# Antibody interface swaps against a Brucella tail fiber protein

The target was the putative tail fiber protein gp53-like C-terminal domain-containing protein of Brucella pseudogrignonensis.

Target sequence: MGGVDNAAYKKLPGGLIFQTGSVTQTGTDYRINFPSAFPTACMWVKARSTYPIEGIQYLGIATTGKTASGVDIRVRNMVNGGTVQPQGSVPVEWFAVGY

Starting antibody Fv, numbered sequentially along each chain: VH: QVKLQQSGAEFVKAGASVKLSCKTSGYTRRMNPIHWVKQSPGQGLEWIGEIDTYYGKPNYNQKFKGKATLTVDKSSSTAYMHLNSLTSEDSAVYYCTSYYGYSQSWGQGTTVTVSS VL: DIELTQSPLSLPVSLGDQASISCTSSQSLTNSDGNAILHWYLQKPGQSPKLLIYTASNRESGVPDRFSGSGSGTDFTLKISRVEAADLGIYFCSQIYVQPVTFGGGTKLEIK

Computed backbone of the complex, before any changes:
């Protein structure tokens, strides 16, 4: 895990397309572009960190602003008993479905 | 409060290589990456790349692929940047920097001077 | 790459003056949450850059309130309401929204 990944692009019956990939980015709030834009729309995108949860810290990944070509990512950590803080430069795996 | 201490100035001949270091101390969560920035004469800033401190996975500005190699030694909390095949265009001040939350710490910079 | 263009390149002032520095991005830096991922740095002579303003308008801890940032989308401004000697140096804008990270060319704030 944890390297440069070949982005996968798979067509399914009915015109659905899967795309996957991974990224490590400088910022806590950034945008990724899919390897290929969906012809019509991105229906869903899900992202997660591949870092393990250790100690009193948890990583959360939000996705917003999805388009046929990409999505905004927000990376946050939460320390038990503390406040949510931005977090950057963690490996993020993502998966997107669309048409 | 993260502190970044960089290695001393380098005076090297064209064609040589140099390895710069950046040691972190203070509060450093294991997920804080180390970034490297080049400041050329005339004070332009260029992002070279970053390296995560957990897996040691680098991510490069395409412009610096082949020129720079980033590594990290977790046991000593030290990041390294190797610059190969130096030319006068590589003469610059090189900074390491780290983000934690929205805050950011910078090392003091390492001056690299490449002579012909 | 996202290009950042700063204006002016040199800004001579008298102490106590207001100063205004512009940064224009080749692409919008405003994310879908309405936050603009644009930072401002000051580099004093002989020192490394130091963060002043993050996400367009938020002052870093310890930065005096005479510094203010504004803007969204592609156009950003840093203002200093009353320039002090400690404010002299080179100001950079930077975006970390879309890699590669890029910086503006800098604005030198100096005494007339």
């Amino acid at each position: 895990m944890g390297g440069v990944d070949n982005a996968a692009y798979k067509k399914l019956p009915g015109g659905l397309i899967f795309q996957t990939g991974s990224v490590t980015q400088t910022g806590t709030d950034y945008r990724i572009n899919f390897p290929s834009a969906f012809p019509t729309a991105c229906m869903w995108v899900k992202a997660r960190s591949t870092y393990p949860i250790e100690g009193i810290q948890y990583l959360g990944i939000a996705t917003t602003g999805k388009t046929a070509s990409g999505v905004d990512i927000r990376v946050r950590n939460m320390v038990n008993g503390g406040t949510v803080q931005p977090q950057g430069s963690v490996p993020v795996e993502w998966f997107a479905v669309g048409y | 409060q993260v502190k970044l201490q960089q290695s001393g100035a380098e005076f090297v001949k064209a064609g040589a290589s140099v390895k710069l270091s950046c040691k972190t101390s203070g509060y450093t969560r294991r997920m804080n990456p180390i970034h490297w920035v080049k400041q050329s004469p005339g004070q332009g800033l260029e992002w070279i790349g970053e390296i995560d401190t957990y897996y040691g996975k680098p991510n490069y500005n395409q412009k610096f692929k082949g020129k720079a190699t980033l590594t990290v030694d977790k046991s000593s909390s030290t990041a390294y940047m190797h610059l190969n095949s130096l030319t006068s265009e590589d003469s610059a001040v090189y900074y390491c920097t780290s983000y934690y939350g929205y805050s950011q710490s910078w090392g003091q910079g390492t001056t690299v001077t490449v002579s012909s | 790459d996202i290009e950042l263009t700063q204006s002016p390149l040199s800004l001579p002032v008298s102490l106590g003056d207001q100063a205004s520095i512009s940064c224009t991005s080749s692409q919008s830096l405003t994310n879908s949450d309405g936050n603009a991922i644009l930072h401002w740095y000051l580099q004093k002579p002989g020192q490394s850059p130091k963060l002043l303003i993050y996400t367009a308008s938020n002052r870093e801890s310890g930065v005096p309130d005479r510094f203010s940032g504004s803007g969204s989308g592609t156009d950003f401004t840093l203002k200093i309401s009353r320039v002090e000697a400690a404010d002299l140096g080179i100001y950079f804008c930077s975006q970390i929204y879309v890699q590669p990270v890029t910086f503006g060319g800098g604005t030198k704030l100096e005494i007339k």

All structures and binding outcomes here came from computation, and none was measured experimentally.

## CDR-L1 and the heavy-chain loops

The first mutant took light-chain Asn31 to Lys and Ile37 to Ser, and ranked far worse than the start. Both original CDR-L1 residues had only grazed target Asp29, with Asn31 also near Asp72. Lysine might seem a natural partner for those acids, but no reliable complex emerged to explain the loss. The start remained the working design.

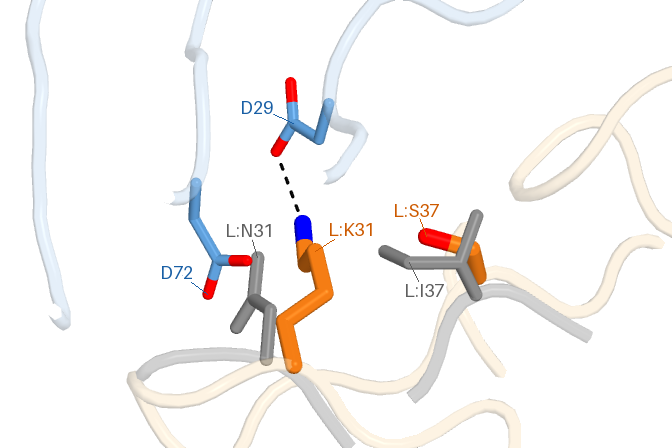
Light-chain Asn31 to Lys and Ile37 to Ser near target Asp29 and Asp72, with old side chains gray, new ones orange and target residues blue. Each close-up shows one of several predicted models, with close polar atoms joined by dashes; some don't hold up in repeat predictions, and the text doesn't count them.

Swapping heavy-chain Arg29 to Ser, Tyr54 to Pro and Tyr102 to Ile gave a poorer predicted binder, which was dropped. Tyr54 in CDR-H2 had covered target Tyr51 and Pro52, whereas proline reached only Tyr51. In CDR-H3, isoleucine lost the tyrosine's packing on target Pro86, and Ser29 gave up a marginal contact with Gln57. Heavy-chain Asp52 also lost its hydrogen bond to target Tyr51. Aromatic rings stack well against proline, so removing two plausibly contributed.

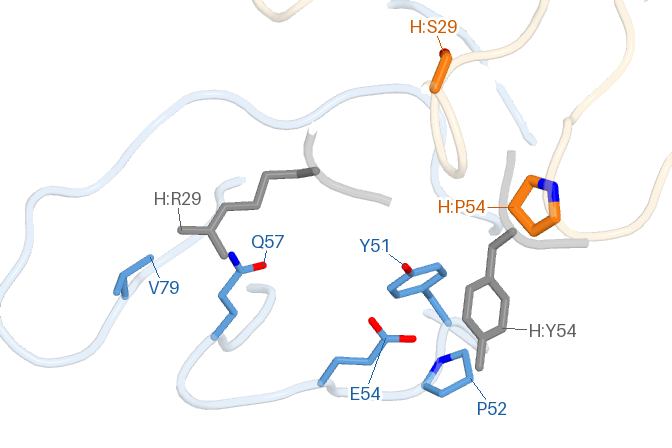
Heavy-chain Tyr54 to Pro and Arg29 to Ser, with target Tyr51, Pro52, Glu54 and Gln57.

With heavy-chain Arg30 to Thr, heavy-chain Pro33 to Ile and light-chain Tyr97 to Leu, predicted binding was greatly reduced. Arg30 had brushed target Glu54, and Pro33 had rested on Ser89. Tyr97 in CDR-L3 had done much more, packing on target Tyr30, Arg31 and Asp72, pairing backbones with Arg31 and hydrogen-bonding to Asp72. Its loss was the obvious suspect, though three swaps and an uncertain pose left that unproven. None was kept.

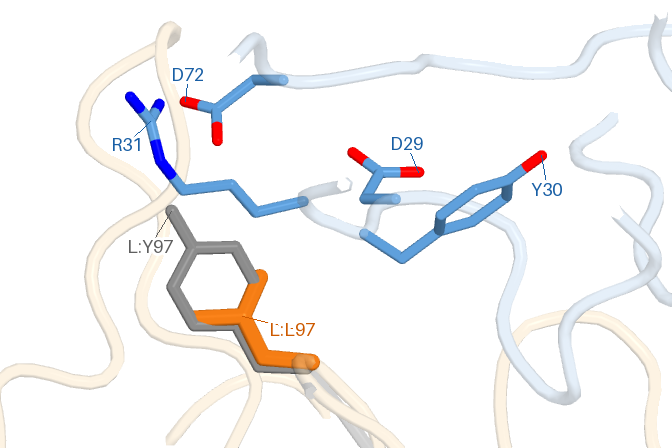
Light-chain Tyr97 to Leu, laid onto the earlier design's pose, beside target Tyr30, Arg31 and Asp72.

Heavy-chain Arg29 to Gly, Met31 to Phe and Tyr55 to Trp were together predicted to be neutral. Gly29 made no lasting contact. Phe31 kept target Tyr51 but lost methionine's contacts with Gln57, Leu59 and Gln87, while Trp55 stayed on Pro91, bonded to Thr50 and left Tyr51. Small gains elsewhere, including heavy-chain Asp52 against target Pro91, may have compensated. The working design stayed as it was.

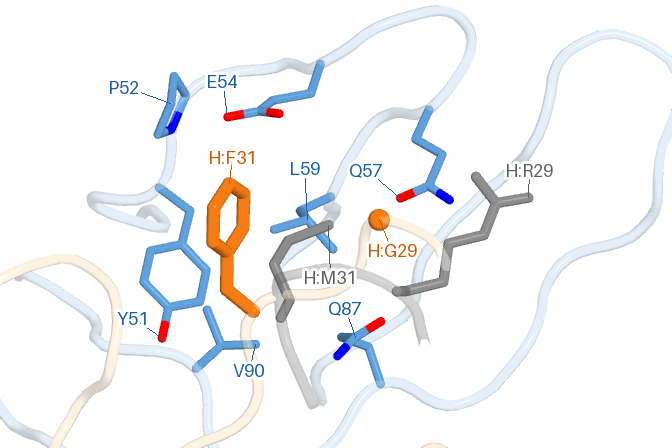
Heavy-chain Met31 to Phe and Arg29 to Gly, with target Tyr51, Gln57, Leu59 and Gln87.

## Around target Thr26, Asp72 and Arg74

A mutant carrying heavy-chain Arg30 to Lys, heavy-chain Tyr99 to His and light-chain Asp33 to Leu ranked better and became the working design. Lys30 turned a glancing contact with target Glu54 into a salt bridge, while His99 lost the tyrosine's packing on Thr26. Asp33 had formed a salt bridge with target Arg74, but also lay close to the like-charged Asp29. Leucine removed that repulsion and packed on Thr64 and Arg74. Either electrostatic change could have helped, and their shares could not be separated.

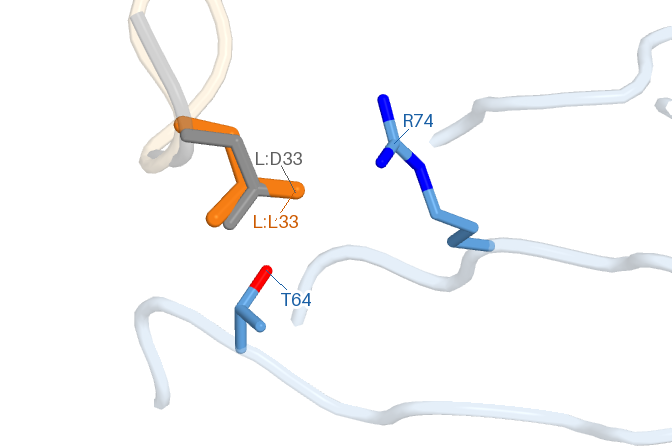
Light-chain Asp33 to Leu beside target Thr64 and Arg74.

Next came heavy-chain Tyr54 to Ile with light-chain Ser32 to His and Asn35 to Gln, predicted to be strongly deleterious and discarded. Ser32 had hydrogen-bonded to target Thr64, Asp72 and the Gly65 backbone, a close-fitting arrangement that an imidazole would probably struggle to enter. Asn35 had only skimmed target Arg74, and the Tyr54 ring over Tyr51 and Pro52 was removed again. Without a dependable model of the complex, the cause stayed open.

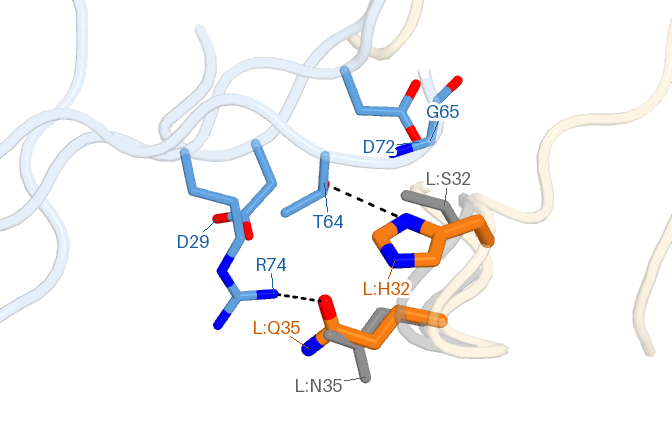
Light-chain Ser32 to His and Asn35 to Gln among target Thr64, Gly65, Asp72 and Arg74.

Predicted binding improved with heavy-chain His35 to Arg and light-chain Asn31 to His, and both were carried forward. Each replaced a residue that was hardly engaged in the working design. The longer Arg35 packed on and hydrogen-bonded to target Thr26. His31 settled against target Asp29, Tyr30 and Asp72 and bonded to the Ile73 backbone, apparently suiting the site as a compact ring with polar edges. Light-chain Asn35 and Ile37 also picked up target Asp29, and Ile96 gained a backbone hydrogen bond to Gln25.

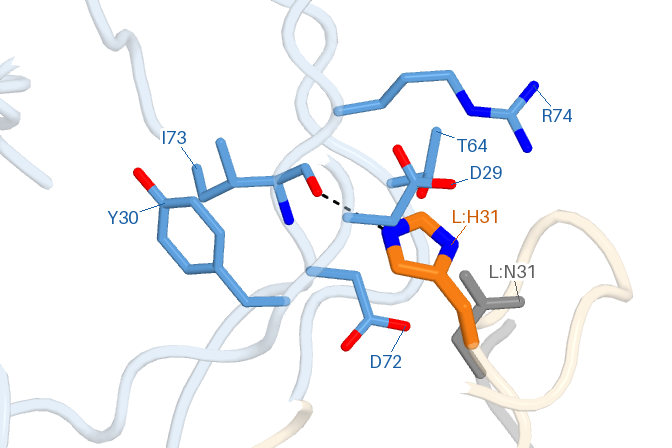
Light-chain Asn31 to His with target Asp29, Tyr30, Asp72 and Ile73.

## CDR-L3 and the heavy-chain rim

Heavy-chain Gly101 to Thr, paired with light-chain Tyr97 to Asn, ranked far worse and was set aside. Gly101 had sat just within reach of target Thr28 and Pro86, where a branched side chain might crowd the loop. Asparagine was presumably too short to replace the tyrosine across target Tyr30, Arg31 and Asp72. The mutant could not be placed with confidence, so neither idea could be checked.

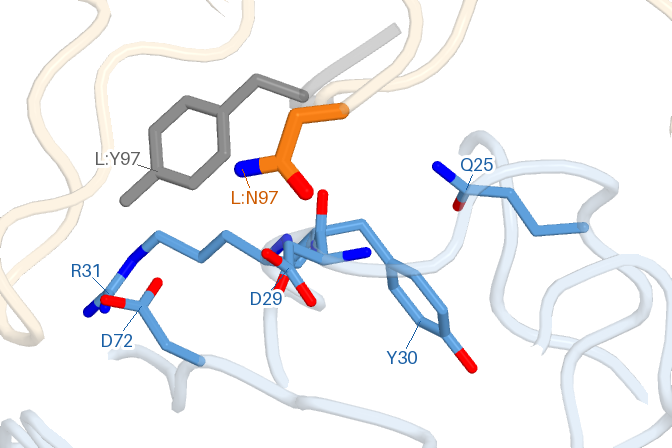
Light-chain Tyr97 to Asn, laid onto the earlier design's pose, near target Tyr30, Arg31 and Asp72.

Heavy-chain Lys30 to Trp and Lys57 to Asn left predicted binding essentially unchanged and were not adopted. By then Lys30 was only brushing target Tyr51 and Glu54, and tryptophan found no stable partner. Position 57 stayed at the margin near target Thr24, while heavy-chain Met31 gained a backbone bond to Tyr51. The earlier Lys30 salt bridge therefore looked intermittent and dispensable.

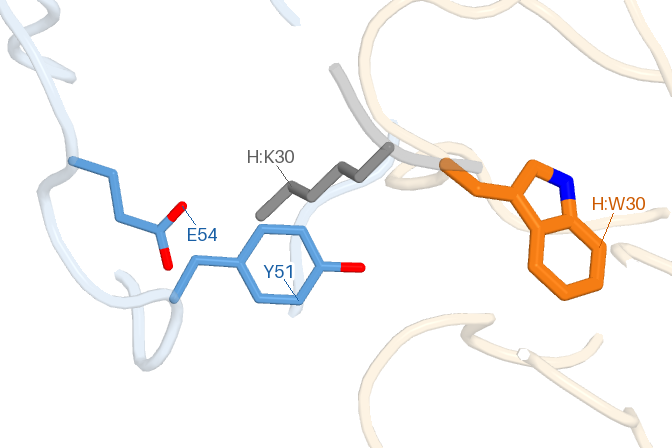
Heavy-chain Lys30 to Trp beside target Tyr51 and Glu54.

Light-chain Tyr97 to Asp, made alone, produced a much poorer predicted binder and was rejected. The aspartate abandoned target Tyr30, Arg31 and Asp72 for Gly27, and the whole pose shifted. Heavy-chain Glu50 lost contacts with target Thr26 and Tyr102 lost a hydrogen bond to Asp29, although new contacts formed elsewhere. A short carboxylate offered no ring and would probably be repelled by target Asp72. Here the damage could be assigned to position 97 itself.

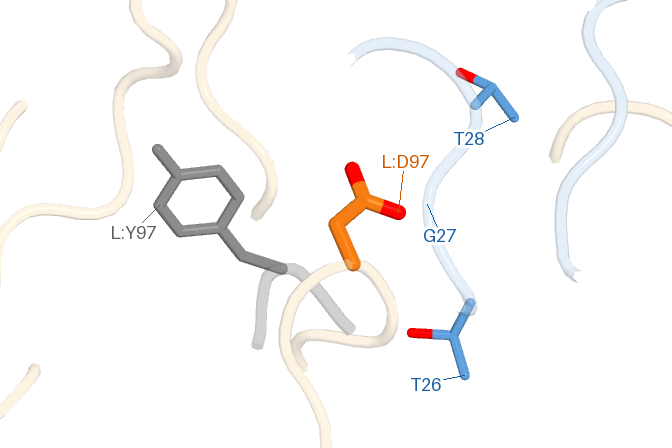
Light-chain Tyr97 to Asp, with the old binder laid onto the new pose, near target Thr26, Gly27 and Thr28.

Combining heavy-chain Thr53 to Val and Tyr54 to Trp with light-chain His31 to Lys sharply reduced predicted binding, so the working design stood. Thr53 had been peripheral to target Tyr51, and Trp54 at least remained aromatic. Lysine, however, removed the ring fitted among target Asp29, Tyr30 and Asp72. Both Lys31 mutants lacked a credible pose, hinting that positive charge was not enough there, though both carried other swaps.

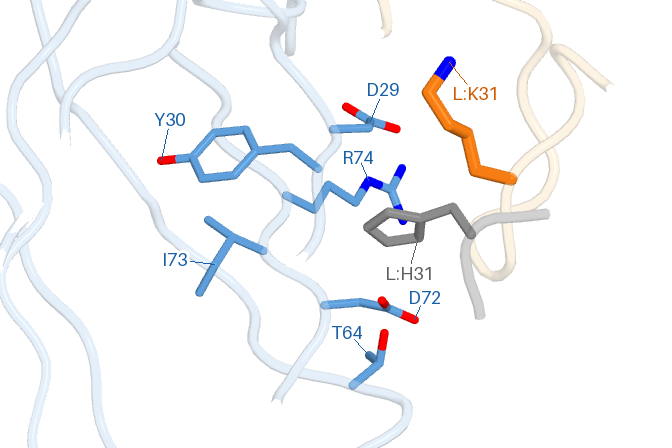
Light-chain His31 to Lys among target Asp29, Tyr30, Asp72 and Ile73.

The single swap of light-chain Tyr97 to Arg ranked worse and was not kept. Arginine formed a salt bridge with target Asp72 and still packed on Arg31, but brought like charges together there and lost both the Tyr30 contact and the backbone pairing. Hydrogen bonds around target Gln25 and Thr26 were also reshuffled. Its length and charge may explain why it cost less than aspartate, yet it did not replace the phenol ring.

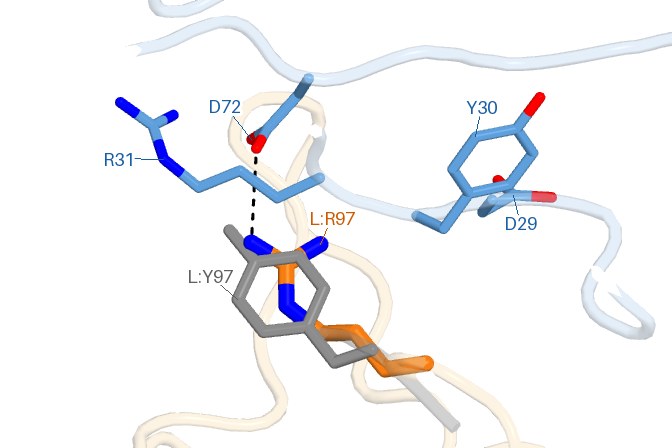
Light-chain Tyr97 to Arg with target Tyr30, Arg31 and Asp72.

## Around target Asp29 and Arg31

Heavy-chain Lys57 to Arg with Tyr102 to Leu was predicted to be neutral, and neither swap was retained. Arg57 moved in from the margin, forming a salt bridge with target Glu93 and a backbone bond to Thr24. Leu102 kept the packing on target Pro86 but had no hydroxyl for Asp29. Gain and loss may have cancelled, or both may have mattered little.

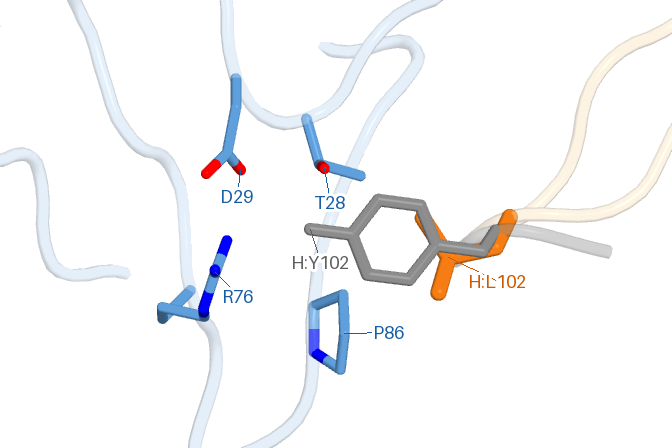
Heavy-chain Tyr102 to Leu near target Thr28, Asp29 and Pro86.

For light-chain Val98 to Gln, the ranking barely moved and valine stayed. Glutamine reached further, packing on target Arg31 and hydrogen-bonding to Asn33, both of which valine had scarcely met. Meanwhile heavy-chain Tyr102 lost target Asp29, and light-chain Gln99 lost Gly2 and Gly3. A new local bond did not amount to a net gain.

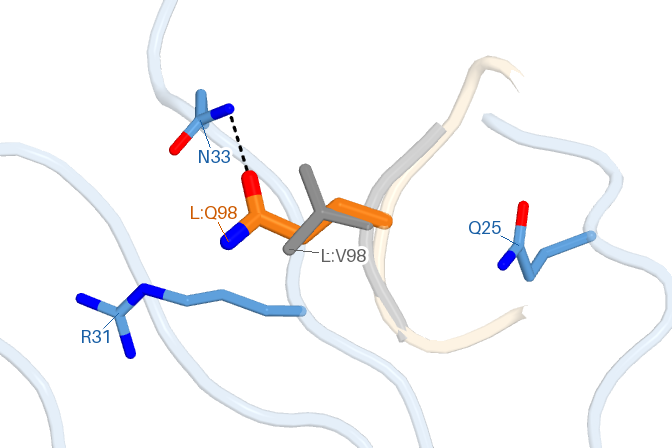
Light-chain Val98 to Gln beside target Arg31 and Asn33.

Light-chain His31 to Tyr was strongly deleterious in the prediction, and histidine was retained. Tyrosine kept target Asp72 and bonded to Arg31, but gave up Asp29, Tyr30 and the Ile73 backbone. Neighboring light-chain Ser32 lost its bond to the target Thr64 backbone, and heavy-chain Glu50 and Tyr102 each lost a hydrogen bond. The larger ring seemed unable to occupy the histidine's niche, so aromaticity alone did not appear sufficient.

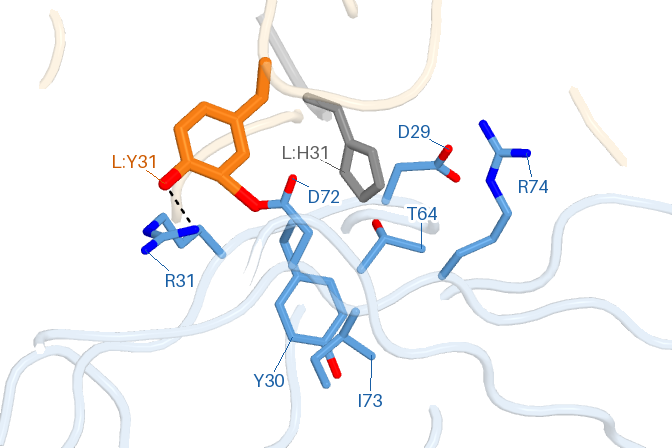
Light-chain His31 to Tyr with target Asp29, Tyr30, Arg31, Asp72 and Ile73.

## The target's Thr24 to Gly27 loop and Arg74

Changing light-chain Ile96 to Asn yielded a better predicted binder, which became the working design. The contacts did not explain why. Both residues made the same backbone hydrogen bond to target Gln25, and light-chain Ile37 and Gln99 actually lost contacts. Asparagine might suit the loop's conformation or polar surroundings, but that was conjecture.

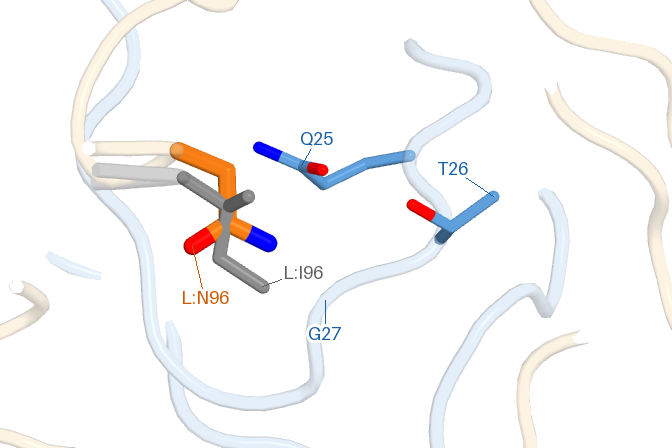
Light-chain Ile96 to Asn beside target Gln25, Thr26 and Gly27.

Heavy-chain Lys57 to Thr and light-chain Leu33 to Glu ranked about level with the working design and were left out. Thr57 made a backbone bond to target Thr24. Glu33 kept leucine's packing on target Thr64 and Arg74 and added a salt bridge to Arg74. An acid was thus tolerated here, perhaps because glutamate, unlike the original aspartate, avoided close approach to target Asp29.

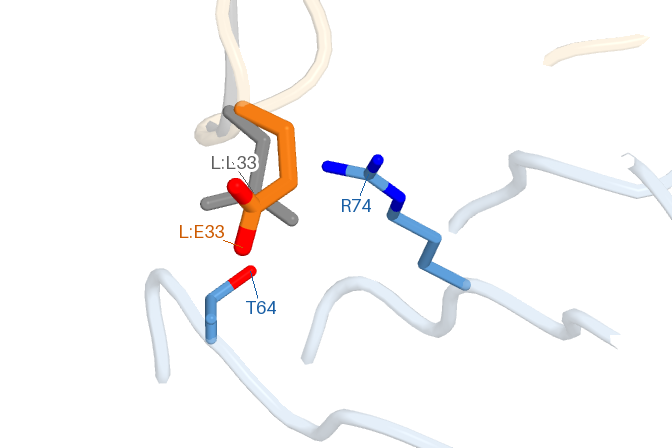
Light-chain Leu33 to Glu against target Thr64 and Arg74.

Heavy-chain His99 to Ser, with light-chain Leu33 to Tyr and Gln99 to Asn, reduced predicted binding and was dropped. His99 had by now settled on target Thr26, which serine did not reach. The shorter Asn99 kept target Gln25 but lost the bond to the Thr24 backbone. Tyr33 added packing on target Ala62, yet light-chain Asn35 lost its bond to Arg74, and heavy-chain Arg35 and Tyr102 lost theirs to Thr26 and Asp29. The thinner hydrogen-bond network probably outweighed the new contacts.

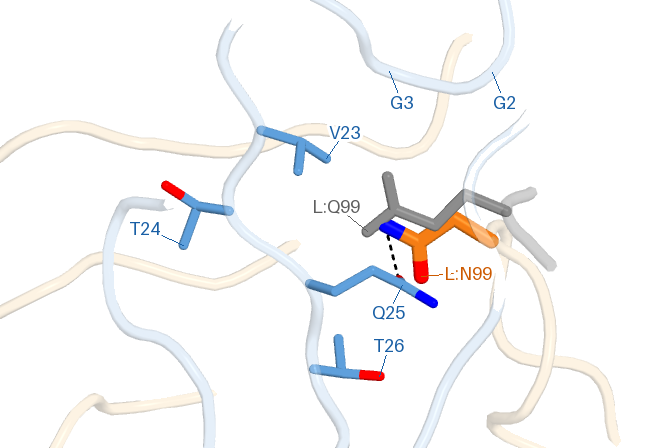
Light-chain Gln99 to Asn beside target Thr24, Gln25 and Thr26.

## The interface as a whole

The best design was the mutant that introduced light-chain Asn96. It carried heavy-chain Arg30 to Lys, His35 to Arg and Tyr99 to His, with light-chain Asn31 to His, Asp33 to Leu and Ile96 to Asn. It ranked far better than the start, with a confidently modelled interface.

Final sequence: VH: QVKLQQSGAEFVKAGASVKLSCKTSGYTRKMNPIRWVKQSPGQGLEWIGEIDTYYGKPNYNQKFKGKATLTVDKSSSTAYMHLNSLTSEDSAVYYCTSHYGYSQSWGQGTTVTVSS VL: DIELTQSPLSLPVSLGDQASISCTSSQSLTHSLGNAILHWYLQKPGQSPKLLIYTASNRESGVPDRFSGSGSGTDFTLKISRVEAADLGIYFCSQNYVQPVTFGGGTKLEIK

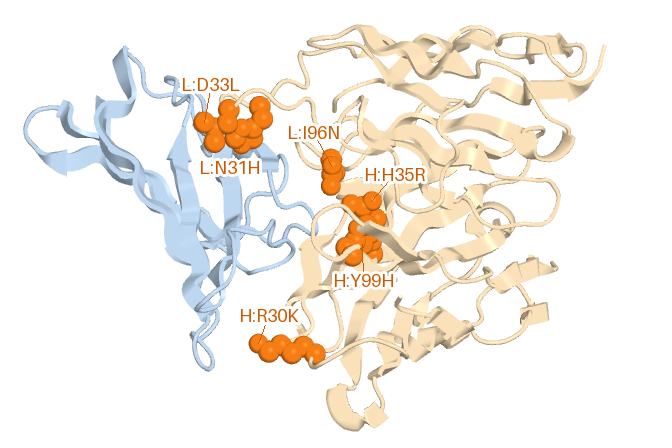
The final complex, with the target pale blue, the binder pale orange and side chains that differ from the start as orange spheres.

The predictions favored a close light-chain fit against target Asp29, Tyr30, Arg31 and Asp72. That meant tyrosine at light-chain 97, where every replacement came with a loss, and histidine at 31, with the small Ser32 bonding to target Thr64 and Asp72. Light-chain 33 accepted leucine or glutamate against target Thr64 and Arg74. Along the target's Thr24 to Thr26 stretch, the favored arrangement was polar, with light-chain Asn96 and Gln99 and heavy-chain Arg35, Glu50 and His99, though only Asn96 was tested alone.

Heavy-chain Tyr54 over target Tyr51 and Pro52 looked worth keeping, on the weaker evidence of combined swaps, while heavy-chain 30 and 57 and light-chain 98 appeared permissive. The predictions argued against tyrosine, and probably lysine, at light-chain 31, against bulk at 32 more tentatively, and above all against giving up the Tyr97 ring, even for a salt bridge.